Designing an antibody Fv against a DUF6504 domain-containing protein

The target was a DUF6504 domain-containing protein from unclassified Bacillota.

Target sequence: MPRFIGKPAEVECSAGSTTPTAFAWNDTEMQVVKIVAEWQDFGFGGAHPIARTWRTRRHRNYYRILCSDGHTYEIYLDRGSGRREWHVYRQVD

Starting Fv, numbered sequentially along each chain: VH: QVQLQESGGDLVKPGGSLRLSCAASGFTIRHAWMNWVRQAPGKGLEWLSSIASFTGIINYADSVKGRFTISRDNAKNSLYLQMNSLRAEDTAVYYCARNRSSGGGLGGFGYWGQGTLVTVSS VL: QSALTQPPSASGSPGQSVTISCTGTSSNIGGYSYVSWYQQHPGKAPKLMIYEDSERPSGVPDRFSGSKSGNTASLTVSGLQAEDEADYFCSSYDNDEHLVFGGGTKLTVL

Here is the predicted structure of the unmutated complex.
Amino acid sequence: MPRFIGKPAEVECSAGSTTPTAFAWNDTEMQVVKIVAEWQDFGFGGAHPIARTWRTRRHRNYYRILCSDGHTYEIYLDRGSGRREWHVYRQVD
Amino acid sequence: QVQLQESGGDLVKPGGSLRLSCAASGFTIRHAWMNWVRQAPGKGLEWLSSIASFTGIINYADSVKGRFTISRDNAKNSLYLQMNSLRAEDTAVYYCARNRSSGGGLGGFGYWGQGTLVTVSS
Amino acid sequence: QSALTQPPSASGSPGQSVTISCTGTSSNIGGYSYVSWYQQHPGKAPKLMIYEDSERPSGVPDRFSGSKSGNTASLTVSGLQAEDEADYFCSSYDNDEHLVFGGGTKLTVL
């Protein structure tokens, strides 16, 4: 049963990389068991047509992750608009 | 505001031991990738060790592996470096440093303490 | 011996641009590891000037810029000012997840 989360997250990565090893949001903390999939999303999500520029371009690196609680989550790194912020997007199952 | 304060630097003889402390404030130490870096007088920077945030995975530079031990106490919000079998070449200013970003693993030590001097001499 | 090679010194006159190189191998910079740059004035702790190859922390002037190509990263300081006189260090992770620093470059403003 997919469940939307949509929260900022603190993510630990492997040394020298953006590969997640653990993450947390609110009072929930997860260890990564396995990265099931990884992809990028490029687009103008949410931007008004007249405001569509390289500054408003959505650039997200997504990770689908089997976690220590036995569930699968999707998290992403938001690289759009010069930001370097992680989010927990949803619980897939 | 993030602050880091090292303590415990001293004069010790070769073969001796010393424990350095780093008190952290303005953030929760468990949520940050923490590091020890040293600088010998007149020389460059040398990374010694790190402890990852949530997993607590530890890495050591080859120069100190087996002699130095990094640890943290989340309740005291503090980082430690236990230094054993000290040698003259361990003489340096020792810095506690935190990675800039919540992602942690990319390097970029955005926060540094003032340093504490360790002198190893007969 | 540093795993990353920097020139031991660099110099420029006020207003000029100076570029400091940092050369590694395929096991660090050439392996797509991100490069950081630090400025250190005498008696002070290092200050992060560039992270993730080319990003500036808040408060770092835009006359500091970073780039990377192949095994080599570069720090360029444009519009050189007297306060830019300092030691500069690059850093990168290697394949063993160890952080390595360059040997440092003493930048002199003439």
């Amino acid at each position: 049963m997919p469940r939307f989360i949509g929260k900022p997250a603190e993510v630990e990565c492997s040394a020298g990389s953006t590969t997640p090893t653990a993450f947390a949001w609110n009072d929930t903390e997860m260890q990564v068991v396995k990265i099931v999939a990884e992809w990028q999303d490029f687009g103008f999500g949410g931007a008004h047509p007249i405001a569509r520029t390289w500054r408003t371009r959505r650039h997200r690196n997504y990770y689908r992750i089997l976690c220590s609680d036995g569930h699968t989550y999707e998290i992403y790194l938001d690289r759009g608009s010069g930001r370097r912020e992680w989010h927990v997007y949803r619980q897939v199952d | 505001q993030v602050q880091l304060q090292e303590s415990g630097g001293d004069l010790v003889k070769p073969g001796g031991s010393l424990r350095l402390s780093c008190a952290a404030s303005g953030f929760t130490i468990r949520h940050a990738w923490m590091n020890w870096v040293r600088q010998a007088p007149g020389k460059g920077l040398e990374w010694l060790s790190s402890i990852a945030s949530f997993t607590g995975i530890i890495n050591y530079a080859d120069s100190v592996k087996g002699r130095f031990t990094i640890s943290r106490d989340n309740a005291k919000n503090s980082l430690y470096l236990q230094m054993n079998s000290l040698r003259a070449e361990d003489t340096a200013v020792y810095y506690c440093a935190r990675n800039r970003s919540s992602g942690g693993g990319l390097g970029g030590f955005g926060y540094w303490g003032q340093g504490t001097l360790v002198t190893v001499s007969s | 011996q540093s795993a990353l090679t920097q020139p031991p010194s660099a110099s420029g006159s006020p207003g000029q641009s100076v570029t400091i190189s940092c050369t590694g191998t395929s096991s660090n910079i050439g392996g797509y590891s991100y490069v950081s740059w630090y400025q250190q004035h005498p008696g002070k702790a290092p200050k992060l000037m560039i992270y993730e190859d080319s990003e500036r922390p808040s408060g770092v002037p835009d006359r500091f810029s970073g780039s990377k190509s192949g095994n080599t990263a570069s720090l360029t300081v444009s519009g050189l000012q007297a306060e830019d006189e300092a030691d500069y260090f690059c850093s990168s992770y290697d394949n063993d997840e160890h952080l390595v620093f360059g040997g440092g470059t003493k930048l002199t403003v003439l």

Every structure and every effect on binding described here came from a computer model's assessment of the interface, and none was measured.

1. The first mutation, H:F54Y, ranked better than the start and gave the new working design (H: and L: mark the antibody's heavy and light chains; target residues have no prefix). In CDR-H2, the phenylalanine had rested against E10, A22, F23, A24 and E29, with a backbone hydrogen bond to E12. Tyrosine kept much of this, replaced H:H31 as a hydrogen-bond partner of E10, and added a backbone hydrogen bond with Q31. A ring with a polar tip probably suited this patch of alanines and glutamates.

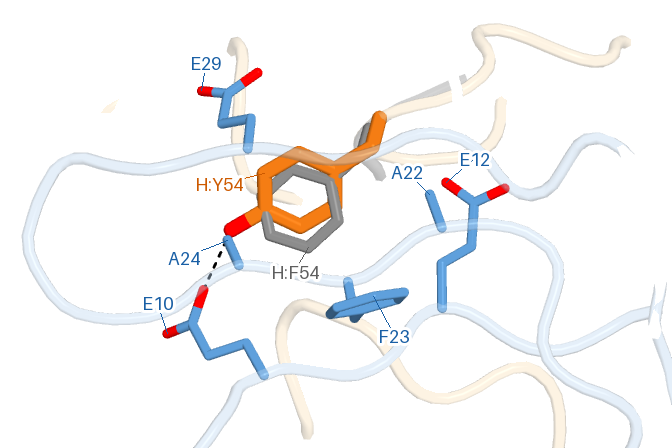
H:F54Y among target E10, E12, A22, F23, A24 and E29, with the old side chain gray, the new one orange and target residues blue. Only one of the repeated predictions is pictured each time, with dashes for its possible hydrogen bonds; the description keeps to bonds found in a majority of the models.

2. With H:S53N, H:L106T and L:Y93I together, computed binding went down sharply, and the set was discarded. H:S53 had hydrogen-bonded to E12, H:L106 had lain against S17 and T18, and L:Y93 had covered A15 and G16. The variant could not be placed reliably on the target, and no single mutation could be blamed.

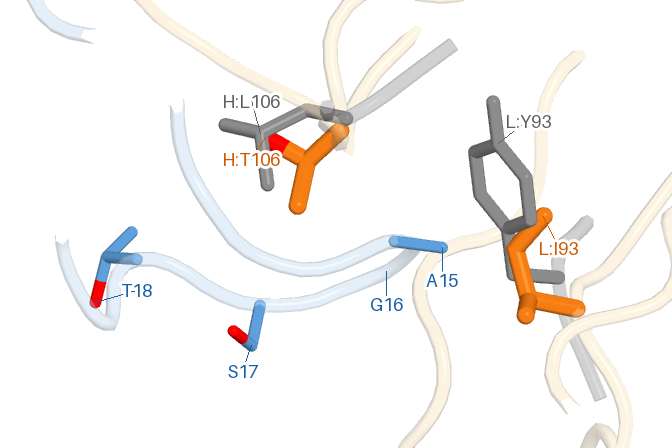
H:L106T and L:Y93I beside target A15, G16, S17 and T18.

3. The combination of H:S102K, H:L106S and L:Y34F was predicted to bind more tightly and was carried forward. In CDR-H3, lysine replaced serine's hydrogen bond to E10 with a salt bridge and packing, a natural match for an acidic residue. The smaller H:S106 touched S17 but no longer T18. In CDR-L1, L:Y34 had only grazed T18, R79 and R84, whereas L:F34 settled against G16, S17 and T18 and made a main-chain hydrogen bond with G16. This step alone could not divide the credit.

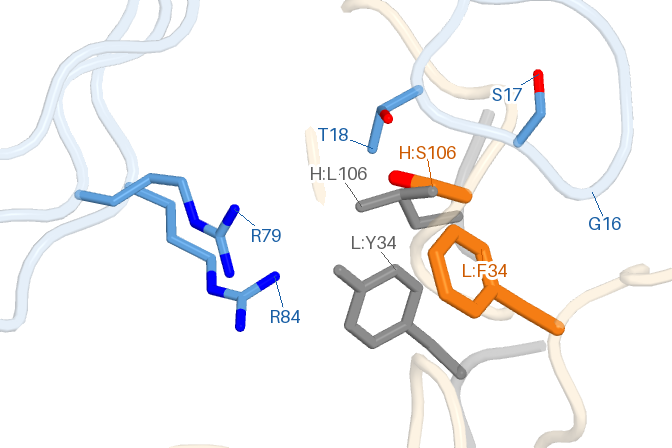
L:Y34F and H:L106S with target G16, S17, T18, R79 and R84.

4. L:Y93R, in CDR-L3, ranked far worse than the working design. The tyrosine had lain over A15 and G16, and with arginine the model found no dependable binding arrangement. These small loop residues offer a surface for a flat ring but no charge to pair with, which may explain the loss.

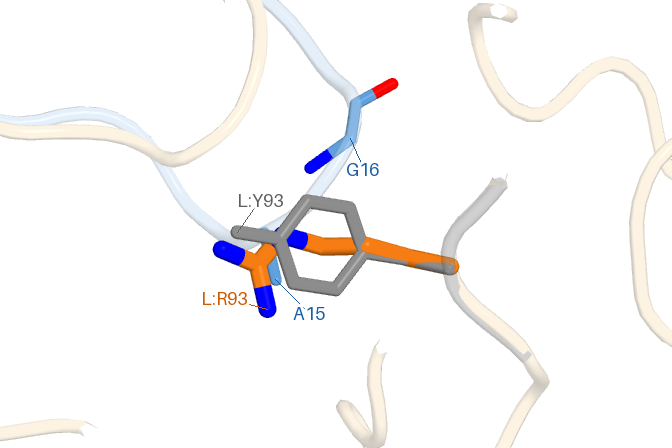
L:Y93R near target A15 and G16, with the variant laid onto the earlier design's pose.

5. H:T55P was predicted to be very harmful. This CDR-H2 threonine had hydrogen-bonded to E12 through both backbone and side chain while touching T21, and without it the placement of the Fv became uncertain. Proline has neither an amide hydrogen nor a hydroxyl and restricts the backbone, so it probably disrupted the hold on E12.

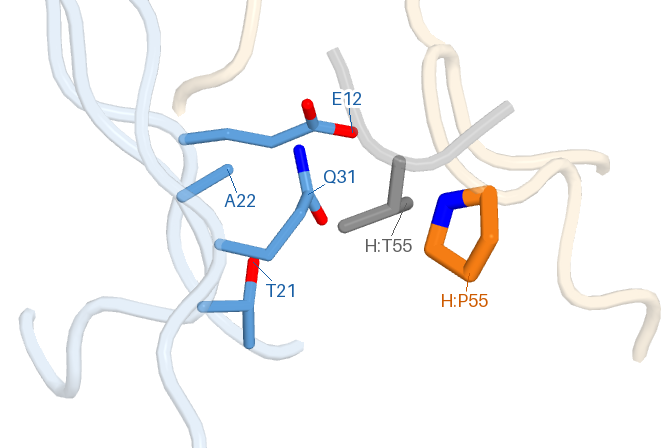
H:T55P with target E12, T21, A22 and Q31.

6. Computed binding went down with L:Y93H. Histidine still covered A15 and G16, but L:F34 lost its contacts with G16 and H:Y54 its bond with Q31. New hydrogen bonds from the heavy chain to the backbone of C13 and S17 apparently did not compensate. The smaller, more polar ring may have seated the target loop less well.

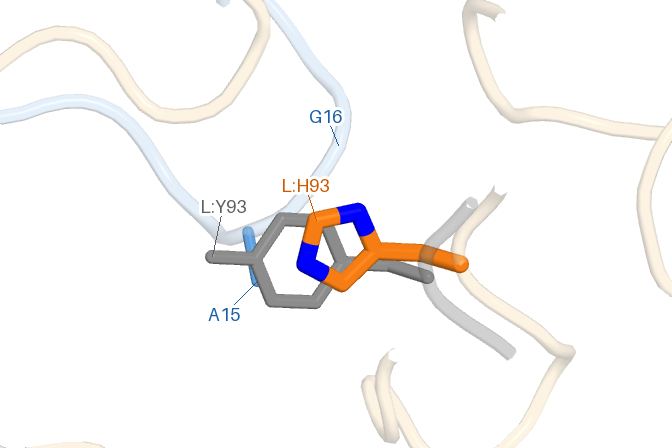
L:Y93H beside target A15 and G16.

7. This step combined H:W33V, H:Y54N and H:G103M, and it ranked far worse, with no trustworthy model of the complex. H:W33 in CDR-H1 had pressed against E12 and A15, H:Y54 had spanned E10, A24 and E29, and H:G103 had just brushed V11, E12 and C13. Removing aromatic surface and adding bulk close to the target strand were both plausible causes, but the step did not separate them.

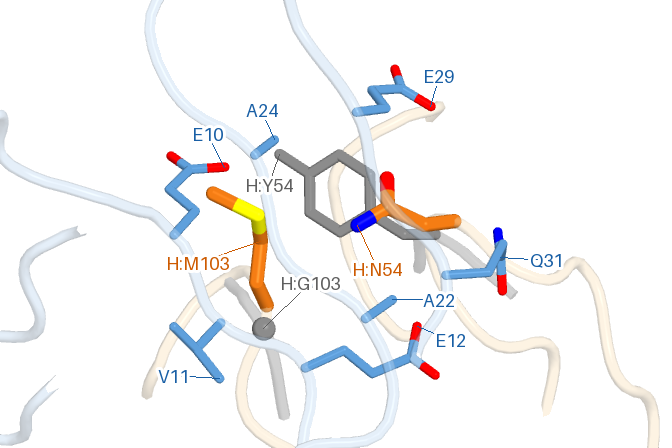
H:Y54N and H:G103M laid onto the earlier design's pose, near target E10, V11, E12, A22, A24, E29 and Q31.

8. The H:Y54K variant was predicted to bind much more weakly. Lysine formed a salt bridge with E10 and kept the backbone bond to E12, but gave up tyrosine's contacts with A24, E29 and Q31. L:F34 also lost packing against G16 and T18. A complementary charge seemed a poor substitute for the broad ring.

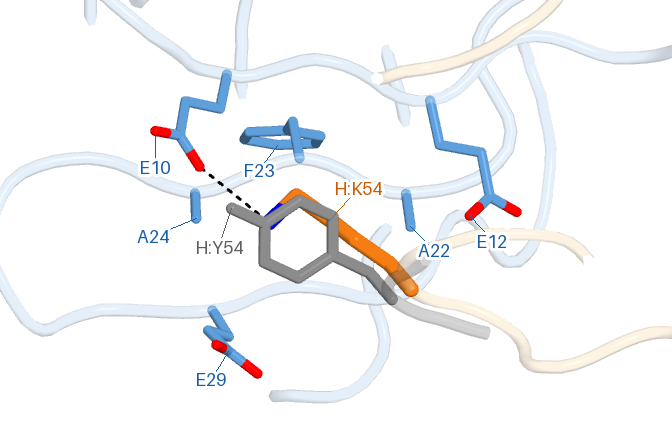
H:Y54K among target E10, E12, A22, F23, A24 and E29.

9. L:Y93F ranked worse, so tyrosine stayed. Phenylalanine covered A15 and G16 as before, while H:Y54 lost its bond with Q31 and L:F34 its packing on G16. The hydroxyl appeared to matter, although it had shown no hydrogen bond to the target, and the local contacts did not reveal why.

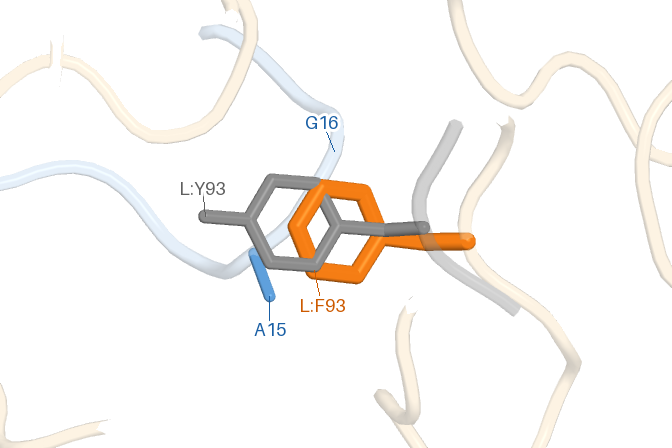
L:Y93F beside target A15 and G16.

10. On its own, H:Y54N sent computed binding far down and left the Fv without a reliable position. Asparagine can form hydrogen bonds, but it was probably too short to bond to E10 while covering A24 and E29 as tyrosine had. This mutation could have sufficed for the result of step 7, leaving the effects of its companions there unknown.

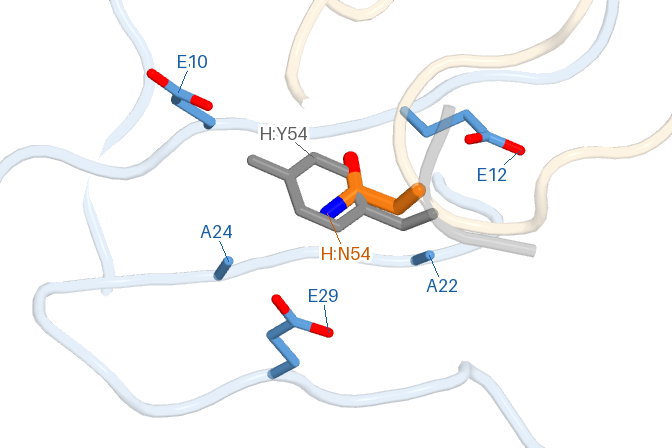
H:Y54N with target E10, E12, A22, A24 and E29.

11. H:I57T was predicted to be helpful and joined the working design. Neither isoleucine nor threonine at this CDR-H2 position made a lasting contact with the target, so the contacts did not explain the gain. A smaller, more polar side chain may have acted indirectly on the nearby residues that held E12.

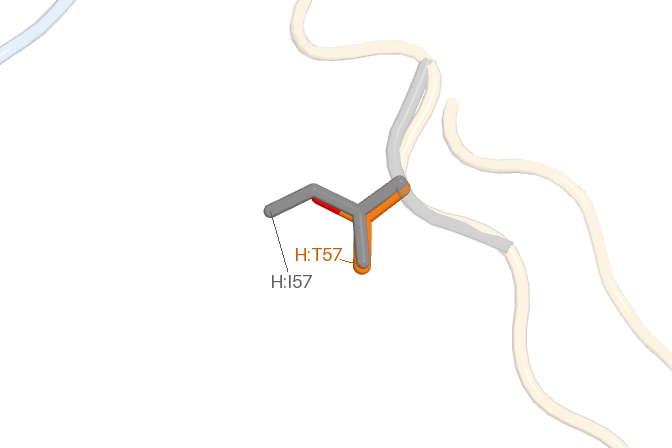
H:I57T, with no target residue close enough to be drawn.

12. A variant carrying H:H31R, H:R100P and H:S101L was predicted to bind more weakly and was dropped. In CDR-H1, arginine made a salt bridge with E10, which histidine had only skimmed. In CDR-H3, H:L101 lightly touched R84, and neither H:R100 nor H:P100 engaged the target. A new salt bridge thus did not guarantee a better design, though its own effect was not isolated.

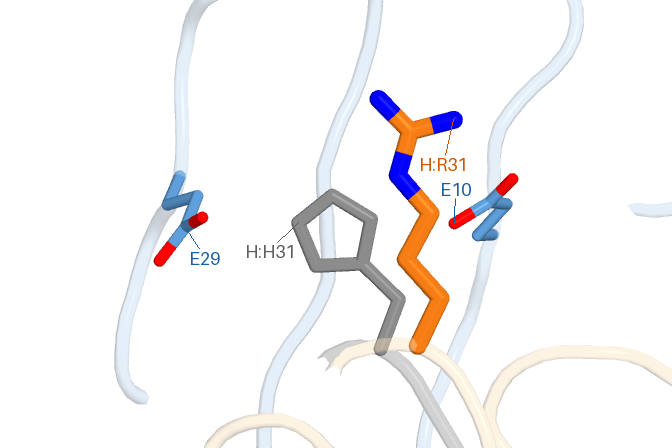
H:H31R near target E10 and E29.

13. H:S101L alone ranked worse. Neither side chain held a consistent target contact, but the surroundings shifted: the main-chain bond with C13 moved from H:G104 to H:G103, H:K102 lost its packing against E10, and L:F34 lost its packing against G16. The bulkier leucine may have reshaped CDR-H3, and it could have contributed to the loss in step 12.

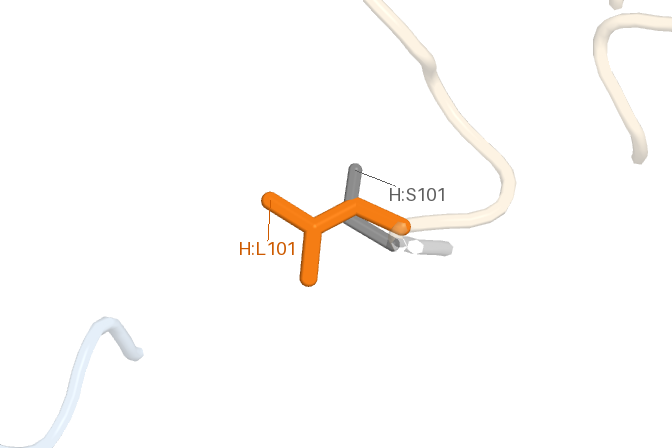
H:S101L, with no target residue near enough to appear.

14. Together, H:R30S, H:S53D and L:E97D were predicted to be very harmful, and no convincing complex emerged. H:R30 had formed a salt bridge with E29, H:S53 had hydrogen-bonded to E12, and L:E97 had touched A15. Removing a positive charge and placing a negative one beside E12 probably clashed with the needs of this acidic surface, although the individual effects were unresolved.

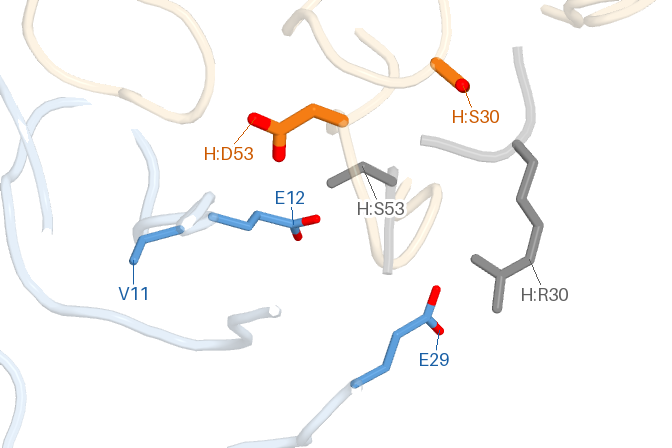
H:S53D and H:R30S with target V11, E12 and E29.

15. Computed binding went down with the reversion L:F34Y. Tyrosine made the same contacts with G16, S17 and T18, but the main-chain bond between H:G104 and C13 disappeared. This isolated one mutation from step 3 and supported keeping phenylalanine. The cost of the hydroxyl may have been indirect, since the ring's own contacts did not account for it.

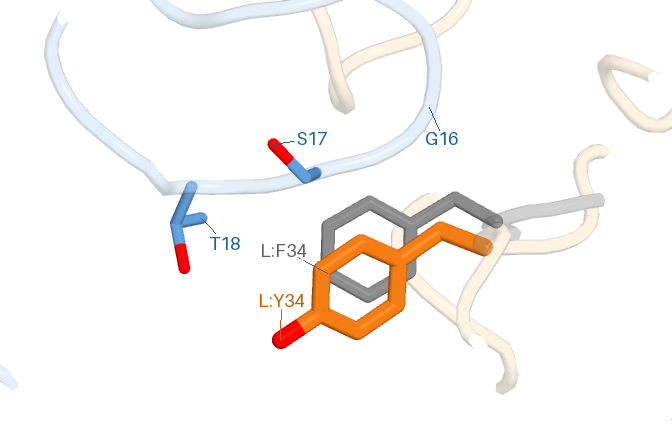
L:F34Y beside target G16, S17 and T18.

16. H:Y54S ranked far worse, and the model could not settle on how the Fv bound. Serine kept a hydroxyl but lacked the ring that had lain across E10, A22, A24 and E29. The hydroxyl was probably useful here only when a large side chain carried it into position.

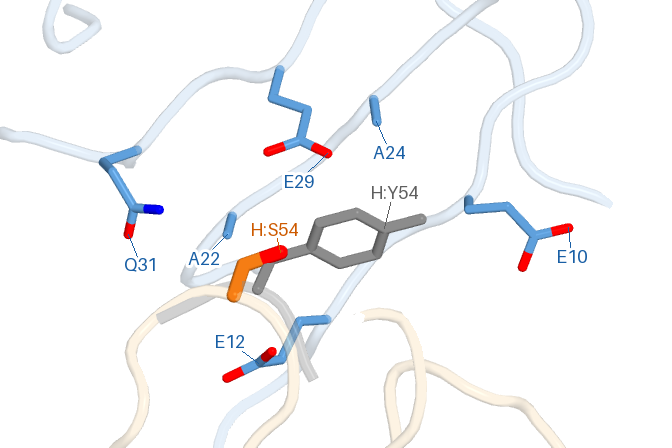
H:Y54S with target E10, E12, A22, A24, E29 and Q31.

17. With H:Y54F, L:E52D and L:E97R, the Fv was predicted to bind much more weakly. Phenylalanine still filled its patch but lost the hydrogen bonds with E10 and Q31. In CDR-L2, the shorter aspartate no longer made the salt bridge with R84, while L:R97 still touched A15. Step 1 suggested that losing the tyrosine explained part of the drop, but the light chain's share was unknown.

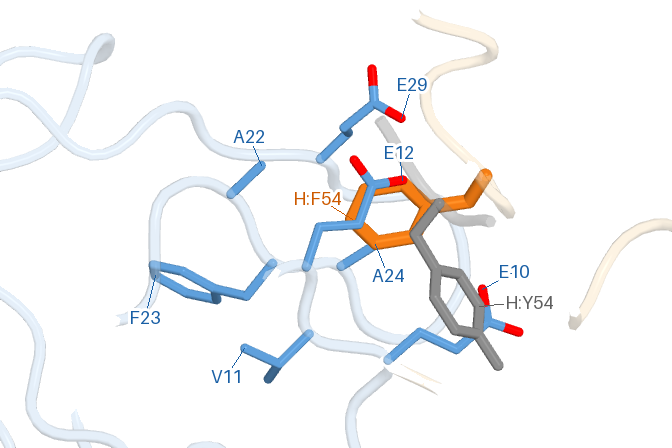
H:Y54F near target E10, V11, E12, A22, F23, A24 and E29, with the old binder laid onto the new pose.

18. H:Y54R lowered computed binding steeply and was not kept. Arginine formed salt bridges with E10 and E29, but of tyrosine's packing it retained only A22, and the bond with Q31 vanished. H:R30 lost its own bridge with E29, and H:K102 its packing on E10. The new arginine seemed to compete for glutamates that the Fv already used.

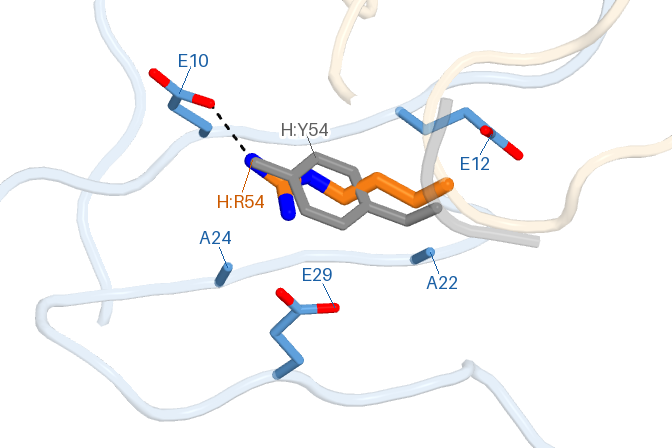
H:Y54R among target E10, E12, A22, A24 and E29.

The best design overall was the working design from step 11, carrying H:F54Y, H:I57T, H:S102K, H:L106S and L:Y34F. It ranked far better than the start, and its interface was predicted with moderate confidence.

Final sequence: VH: QVQLQESGGDLVKPGGSLRLSCAASGFTIRHAWMNWVRQAPGKGLEWLSSIASYTGTINYADSVKGRFTISRDNAKNSLYLQMNSLRAEDTAVYYCARNRSKGGGSGGFGYWGQGTLVTVSS VL: QSALTQPPSASGSPGQSVTISCTGTSSNIGGYSFVSWYQQHPGKAPKLMIYEDSERPSGVPDRFSGSKSGNTASLTVSGLQAEDEADYFCSSYDNDEHLVFGGGTKLTVL

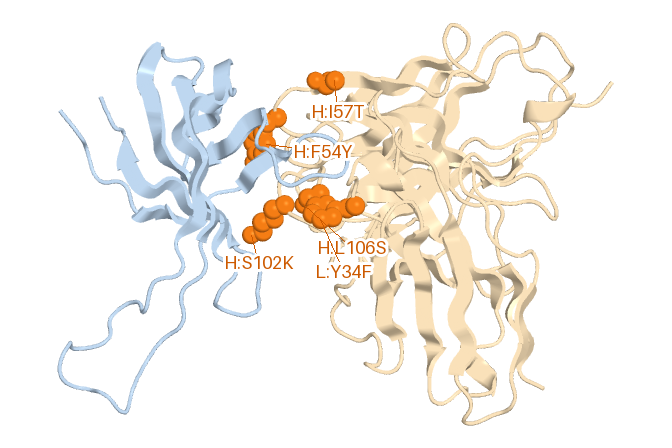
The whole final complex, with the target pale blue, the binder pale orange and the side chains that differ from the start shown as orange spheres.

On the target's acidic strands, the predictions favored hydrogen-bond donors and aromatic packing from the heavy chain. The clearest preference was for H:Y54, whose ring covered A22, A24 and E29 while its hydroxyl reached E10. Beside it, the small hydroxyl-bearing H:S53 and H:T55 held E12, with H:W33 packed alongside. The basic H:R30 paired with E29, and H:K102 lay against E10, though without a salt bridge in the final model. Of these positions, only H:54 and H:55 were tested singly.

Along the target's stretch from C13 to T18, the favored design used main-chain bonds from H:G104 and H:G105 and flat rings from the light chain, specifically phenylalanine at L:34 and tyrosine at L:93. The glutamates L:E52 and L:E55 paired with R84. Away from direct contact, the predictions preferred the small polar H:T57 and H:S101 to isoleucine and leucine, respectively.

The changes to avoid, by these predictions, were short or positively charged side chains at H:54, proline at H:55, arginine or a smaller ring at L:93, and probably added negative charge near E12. Above all, trading a well-seated aromatic ring for a salt bridge lowered computed binding, even on this glutamate-rich surface.